Side-chain swaps in a minibinder against a gamma-glutamyl-gamma-aminobutyrate hydrolase family protein

The target was a gamma-glutamyl-gamma-aminobutyrate hydrolase family protein from Actinomycetes. Its site comprised a strand, which paired with strand 3 of a 73-residue minibinder, and the helices and loops around it.

Target sequence: MPGPFTPLVDPQRDAFEAGLIEAAIEGGLPLLGVCRGAQLLNVVRGGTLRQHLAPGEGESHGSYAYPRAHRVHEVRLSAGSVAHALYGESTRVNSFHHQAVDVPGHGVIVTGWAPDGVVEAIELEGRPVVGVQWHPETFDGDPIFGWLVDRAQAYAAHGAASQTQNVA

Starting binder sequence: MSDRRRYRLTPDGRFVEVDDEDAPDLDESDFIIVALPDGKLLFAPAYTEGDTLEVAIIHPDGRVETIRIRLKQ

Predicted structure:
């Protein structure tokens, strides 16, 4: 039985989602990765993951005893990032993970950290692609989903116009 | 039969849990959302069961279309 320090990766699901990420990046499409989705985004770009968060380090990252919407630690966000524009300099988040982004992949910019240095947010340089390690879907009105909808609407308006150009 | 998790993403970008007594545990809701060129959103996975997952296509008017995908080696 896996313990809290032996995270599971479903290879078949990971391969499918990696293909979606690759296609979205190739097409210049907006993308949001949540928790494992953010980790997979980094891996698709050639980055690495920490496989095990050490016990006794700073903030708890695997507290499953709390309700899912319970905010357990701060994340500090880089000025100039999408996340900073949405949340400000810092925000408090929930946490349900035993892995995290380690070495960023090609074009992957780390934009958020827990107090213990664990990566909590990434963005793809020059692209509308964001990954967050927490679960924003548990927070009422979390602005990251509005950002994605806004990006989708903008792409539909301008992508439709750009798609009248023939690209061989 | 199998229980399914249900998600709703409103047209203005709010993610809403569906209150369902048979819904599976939401702590496995690790996902990606991709904006499609025509303004739809692709949510993956919307549901998983065994070697099958569902993706959801969310239309700008809020309609949800689901697609079942069997994962293979």
């Amino acid at each position: 039985m896996p313990g809290p320090f032996t995270p599971l990766v479903d290879p078949q699901r990971d391969a499918f989602e990696a293909g979606l990420i690759e296609a979205a990046i190739e097409g210049g499409l907006p993308l949001l990765g949540v928790c494992r989705g953010a980790q997979l985004l980094n891996v698709v770009r050639g980055g690495t993951l920490r496989q095990h968060l050490a016990p006794g380090e700073g903030e708890s990252h695997g507290s499953y005893a709390y309700p899912r919407a319970h905010r357990v630690h701060e994340v500090r966000l880089s000025a100039g990032s999408v996340a900073h524009a949405l949340y400000g300099e810092s925000t408090r988040v929930n946490s349900f993970h035993h892995q995290a982004v380690d070495v960023p992949g090609h074009g992957v910019i780390v934009t958020g950290w827990a107090p213990d240095g664990v990566v909590e947010a990434i963005e793809l340089e020059g692209r509308p692609v964001v990954g967050v390690q927490w679960h924003p879907e548990t927070f009422d009105g979390d602005p990251i989903f509005g950002w994605l909808v806004d990006r989708a609407q903008a792409y539909a308006a301008h992508g439709a116009a750009s798609q009248t150009q023939n690209v061989a | 039969m199998s229980d399914r998790r249900r998600y709703r993403l409103t047209p203005d970008g709010r993610f809403v849990e569906v209150d369902d007594e048979d819904a599976p545990d939401l702590d496995e809701s690790d996902f990606i959302i991709v904006a499609l060129p025509d303004g739809k959103l692709l949510f993956a996975p919307a549901y998983t069961e065994g070697d099958t997952l569902e993706v959801a296509i969310i239309h700008p008017d809020g309609r949800v279309e689901t697609i079942r995908i069997r994962l293979k080696q």

All structures and all changes in binding came from computation, not experiment. Each round applied its swaps to the best design so far and was compared with that design. Swapped residues always belong to the binder.

1. The first round combined F31L in strand 3 with Q73H at the C-terminus. F31 paired its backbone with target V34 and lay against V34 and E137, while Q73 grazed target Q12. The pair was computed to be unfavorable. L31 kept the backbone bond but lost E137, and H73 remained peripheral, suggesting that leucine lacked the useful reach of the ring.

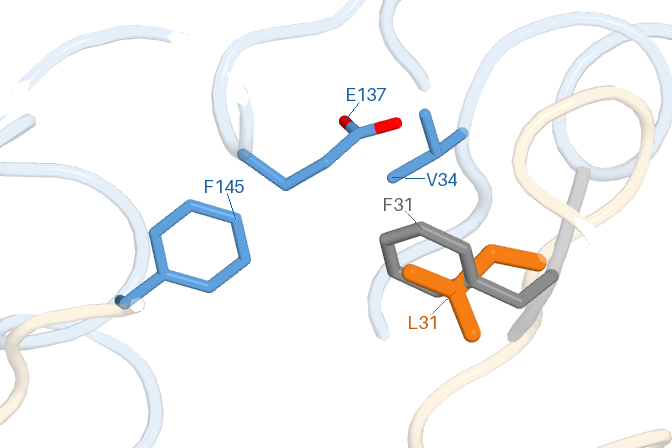
F31L beside target V34, E137 and F145, with the old side chain gray, the new one orange and target residues blue. Only one of the repeated predictions is pictured each time, with dashes for its possible hydrogen bonds; the text goes by what most predictions agree on, which may be fewer bonds.

2. A44T in strand 4 and T48Q in strand 5 replaced residues that only brushed the target, A44 at F16, E17 and L20, and T48 at R13. These swaps were predicted to boost binding, and both were carried forward. T44 hydrogen-bonded to target E17 and Q48 to target D10. Supplying donors to these carboxylates probably helped, although neither swap was tested alone.

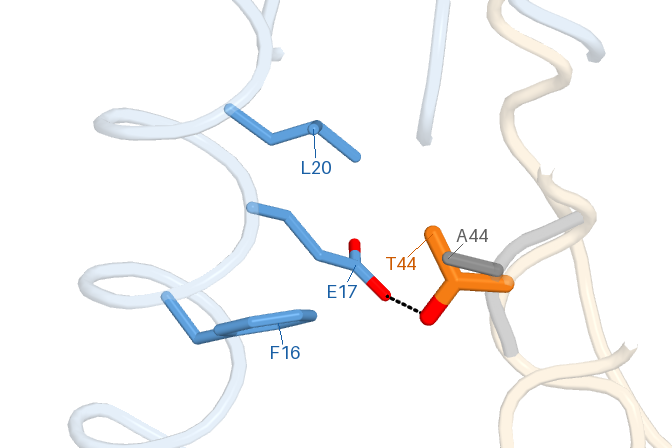
A44T with target F16, E17 and L20.

3. R14Q, L26K and A35F came next. R14 skimmed target G141, loop residue L26 rested on target E137, and A35 in strand 3 sat against target P30 and A152, bonding to the P30 backbone. The set was predicted to be severely damaging. No reliable pose emerged, so contacts could not explain why, but a phenyl ring may not have fitted in alanine's place.

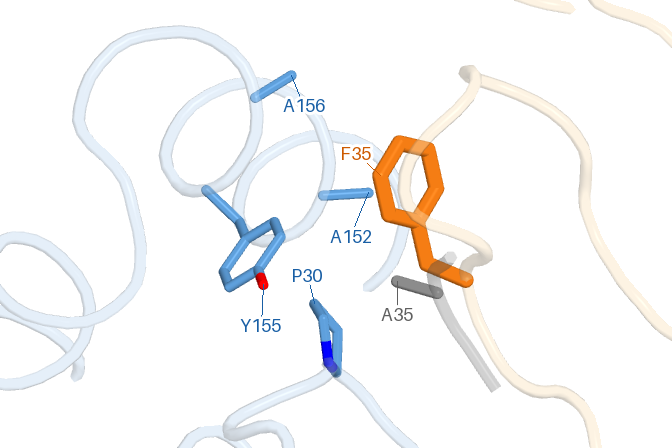
A35F with target P30, A152, Y155 and A156.

4. This round made F15L, F31R and P37K. F15 in strand 2 and F31 both contacted target E137 and F145, and loop residue P37 met target L29 and Y155. Binding was predicted to diminish sharply. L15 kept its partners, but R31 retained only its backbone bond and K37 lost L29. Placing charges where nonpolar rings had packed was the likely cost.

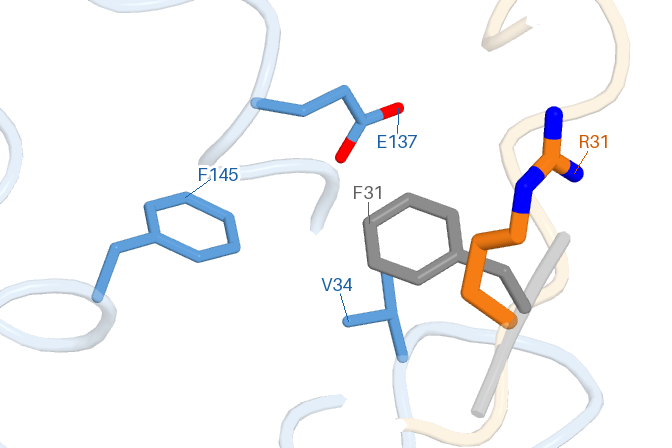
F31R with target V34, E137 and F145.

5. V34T, T44V and K72R were made together. Binder V34 in strand 3 nestled among target L20, A24, L29 and L31, T44 bonded to target E17, and K72 grazed target Q12. The result was computed to be unfavorable. T34 bonded to the target P30 backbone but kept only L31 of its nonpolar partners, and V44 traded its hydrogen bond for wider packing. These losses apparently outweighed the gains, including a bond from the R72 backbone to Q12.

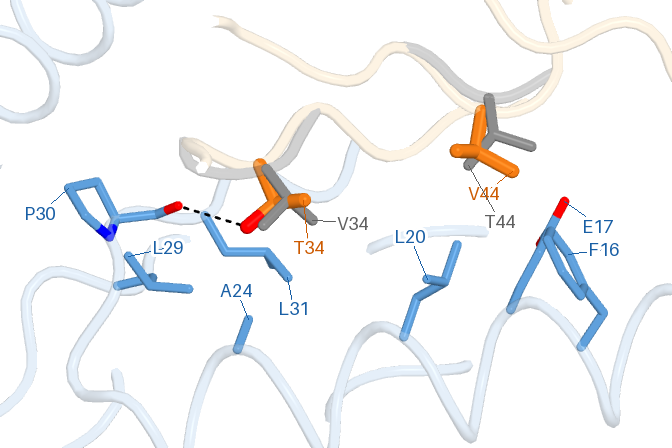
V34T and T44V with target E17, L20, A24, L29, P30 and L31.

6. D12N and Q73E altered loop residues that lightly touched target G146 and Q12, respectively, while A35Q enlarged the residue facing target P30 and A152. This combination was computed to be strongly unfavorable. Q35 kept alanine's contacts, but nearby binder P37 lost target Y155, and E73 had no lasting contact. As in round 3, crowding at position 35 was plausible but unproven.

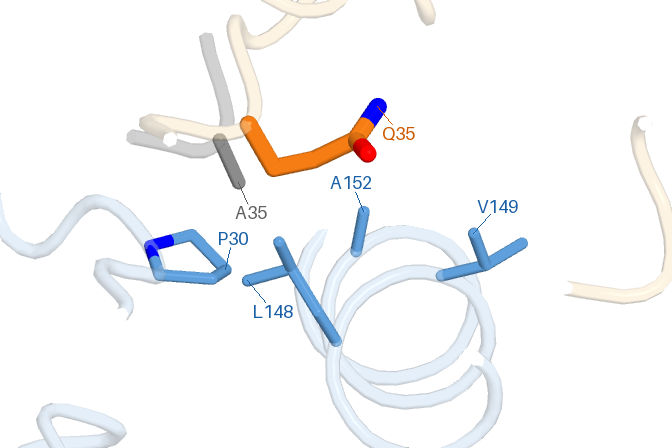
A35Q with target P30, L148, V149 and A152.

7. The next swaps were I32M, P45Y and L53W. I32 in strand 3 touched target E17, I21, L31 and G37, loop residue P45 lay on target R13, and L53 in strand 6 met R13 and F16. They were predicted to diminish binding. M32 lost L31 and G37, and Y45 scarcely reached R13, although W53 added E17. Unbranched methionine may have filled isoleucine's niche poorly.

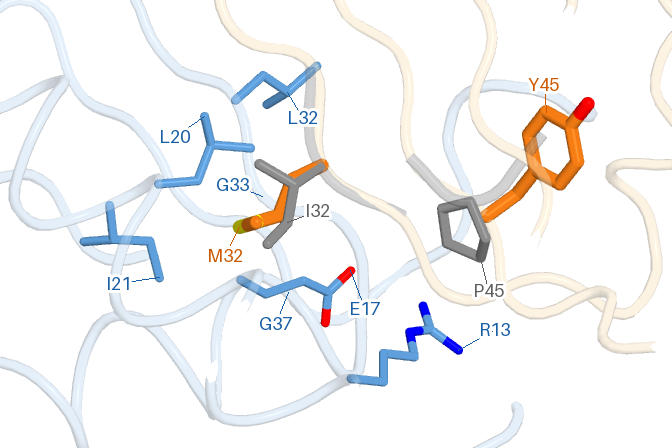
I32M and P45Y with target R13, E17, L20, I21 and G37.

8. I33P, A35F and L71N followed. I33 in strand 3 bonded to the target L32 backbone and contacted target F145 and L148, A35 faced target P30 and A152, and loop residue L71 touched target Q12 and R13. The predicted effect was highly damaging, and the binder could not be placed with confidence. Proline lacks the amide hydrogen used in strand pairing, a likely liability, though A35F had also accompanied the lost pose in round 3.

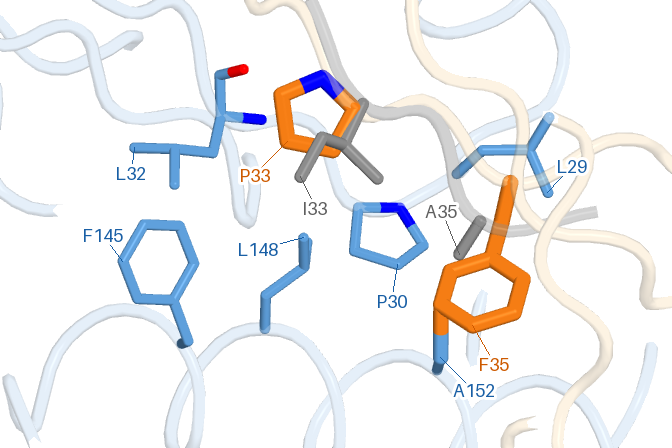
I33P and A35F with target P30, L32, F145, L148 and A152.

9. I32M and L53W were tried without P45Y, replacing the isoleucine against target E17, I21, L31 and G37 and the leucine against target R13 and F16. The pair was computed to be unfavorable. M32 gained target L20 but again lost L31 and G37, whereas W53 kept leucine's partners. This pointed to position 32 without clearing the tryptophan.

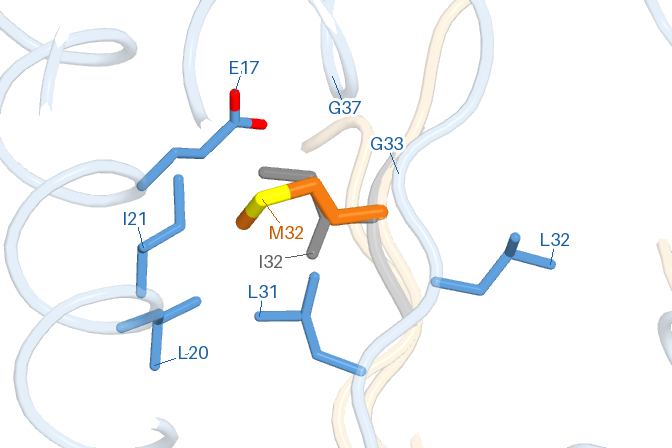
I32M with target E17, L20, I21, L31 and G37.

10. M1V changed the N-terminus, which had no stable target contact, and I32V trimmed a carbon from the side chain touching target E17, I21, L31 and G37. Predicted binding diminished. V32 lost E17 while V1 stayed off the interface, suggesting that isoleucine's length mattered as well as its branching.

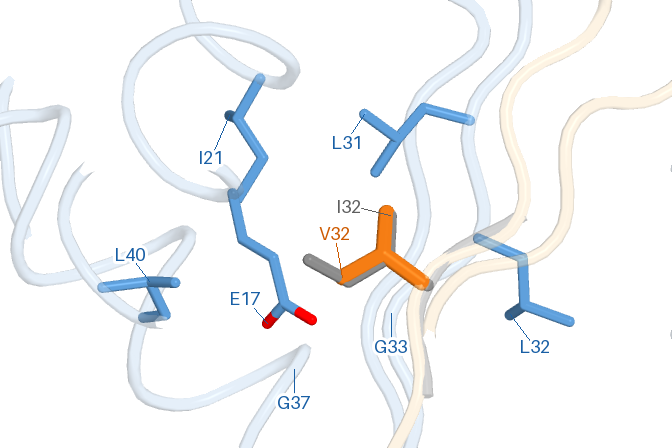
I32V with target E17, I21, L31 and G37.

11. D30L replaced a loop residue lying against target C35 and R36, and T44Y replaced the threonine bonded to target E17. Together they were predicted to be very damaging. L30 contacted E17 and R36, and Y44 still bonded to E17 while spreading over target F16 and L20. However, binder I32, P45 and V55 lost contacts. Tyrosine may have displaced its neighbors, and removing a negative charge beside R36 may have added to the cost.

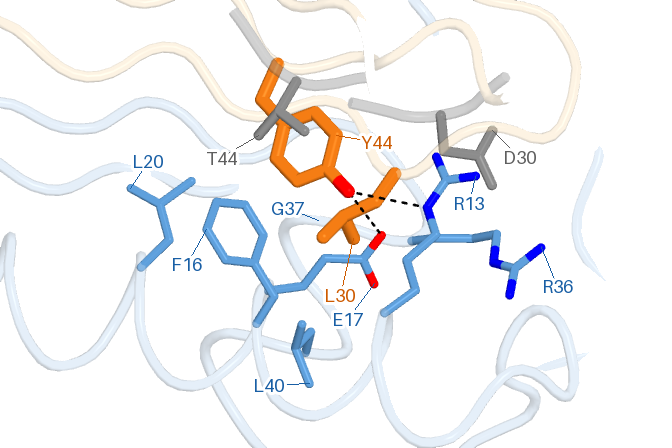
D30L and T44Y with target F16, E17, L20 and R36.

12. L9V shortened a strand 1 residue at the fringe of target F145 and V149, and F15L removed the ring lying on target E137 and F145. The outcome was computed to be unfavorable. L15 kept both partners, and V9 brushed only V149. The contacts explained little, but the smaller side chains may have covered F145 less well.

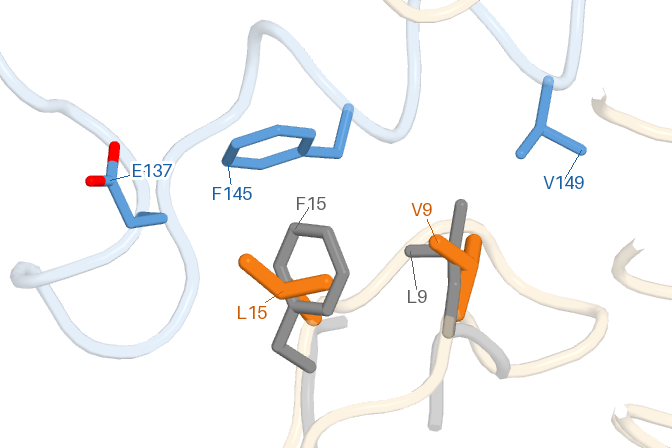
F15L and L9V with target E137, F145 and V149.

13. G13P, I33T and L41M all faced one target helix. I33 pressed on its F145 and L148, G13 in strand 2 skirted the surface around G146, and L41 in strand 4 grazed L148, V149 and A152. Binding was predicted to diminish greatly. P13 gained packing on target F145 and V149, and M41 on L148, but T33 lost F145 despite keeping its backbone bond. A small polar residue probably suited this nonpolar patch badly, and proline may have strained strand 2.

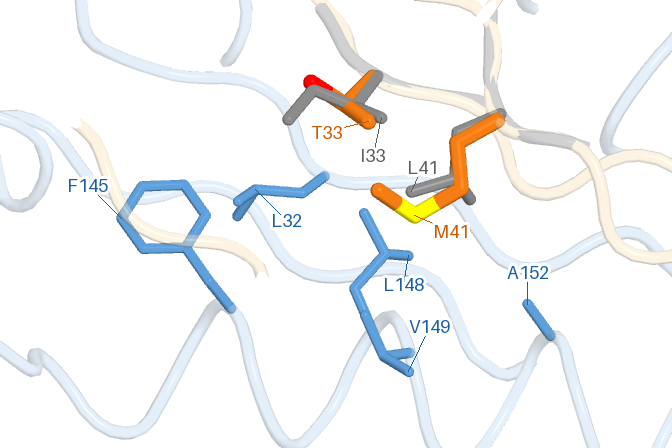
I33T and L41M with target L32, F145, L148, V149 and A152.

14. E21P and P24I changed loop residues with no lasting target contact, while I33M lengthened the side chain against target F145 and L148. The set was predicted to be advantageous, and all three swaps were kept. M33 preserved those contacts and the backbone bond and added packing against target L32, while binder L41 settled onto L148. Flexible methionine probably filled the patch better, though the loop swaps, still off the interface, could have contributed indirectly.

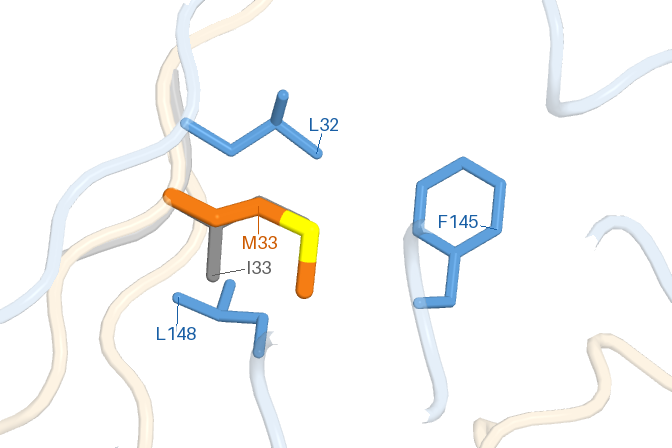
I33M with target L32, F145 and L148.

15. This round introduced L9Q, F15Y and L42F. L9 bordered target F145 and V149, F15 lay on target E137 and F145, and L42 in strand 4 touched target L20. The swaps were computed to be highly unfavorable. The binder shifted, leaving Q9 without stable contact and Y15 just reaching target Y64, though F42 kept L20. Binder R14 lost its salt bridge to target D140, and T44 its bond to target E17. Added polarity near F145 or bulk at L20 may have forced the move.

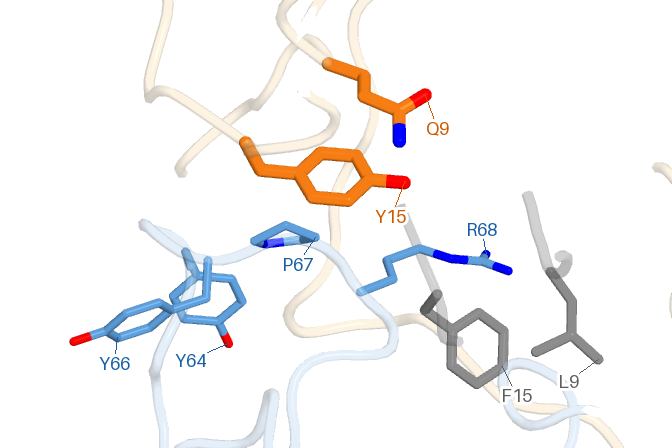
F15Y and L9Q with target Y64, Y66, P67 and R68, the old binder superimposed on the new pose.

16. M33I restored isoleucine where methionine touched target L32, F145 and L148, and P45Y replaced the proline on target R13. The pair was predicted to be damaging. I33 lost the L32 packing, binder L41 lost L148, and Y45 hardly touched R13. This agreed with a preference for methionine, but P45Y could also have been responsible.

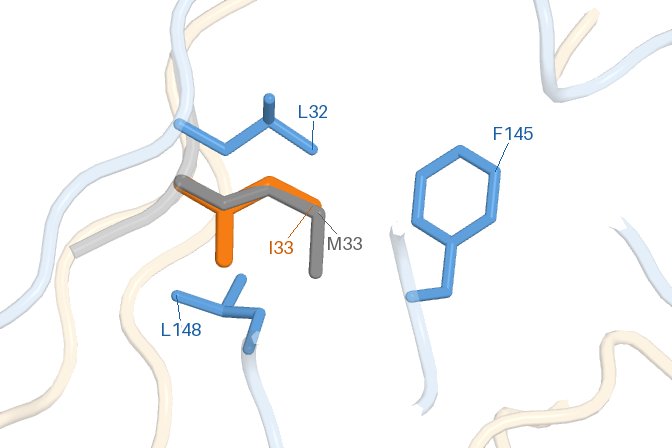
M33I with target L32, F145 and L148.

The best design overall came from round 14 and carried E21P, P24I, I33M, A44T and T48Q. It was predicted to bind far better than the starting design, and its interface was modelled with confidence.

Final binder sequence: MSDRRRYRLTPDGRFVEVDDPDAIDLDESDFIMVALPDGKLLFTPAYQEGDTLEVAIIHPDGRVETIRIRLKQ

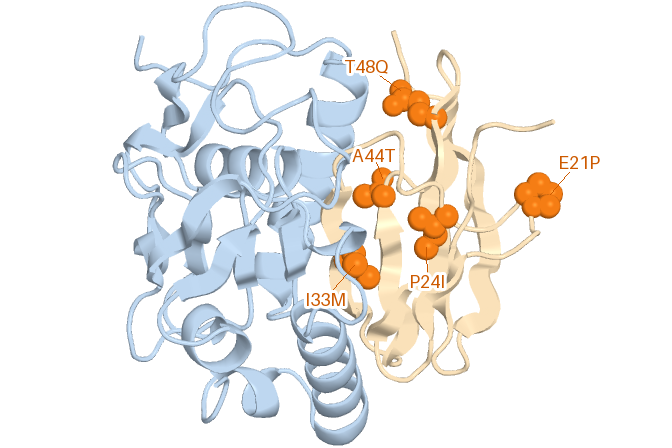
The final complex, with the target pale blue, the binder pale orange and side chains that differ from the start as orange spheres.

The predictions favored a binder whose strand 3 paired, at positions 31, 33 and 35, with the backbone of target V34, L32 and P30. Along that strand they favored closely fitted nonpolar side chains: phenylalanine at 31, isoleucine at 32, methionine at 33, valine at 34 and a small alanine at 35. Around it, the preferred design placed F15 on target F145, prolines at 37 and 45, aspartate at 30 beside target R36, and neutral hydrogen-bond donors at 44 and 48 for target E17 and D10.

Because swaps came in groups, these preferences remain inferences. The predictions argued against proline or polar residues at binder positions 31, 33 and 34 where these were tried, against bulk at 35 or 44, and against replacing the phenylalanines at 15 and 31. Keeping the backbone pairing was not enough when the side chains fitted less well.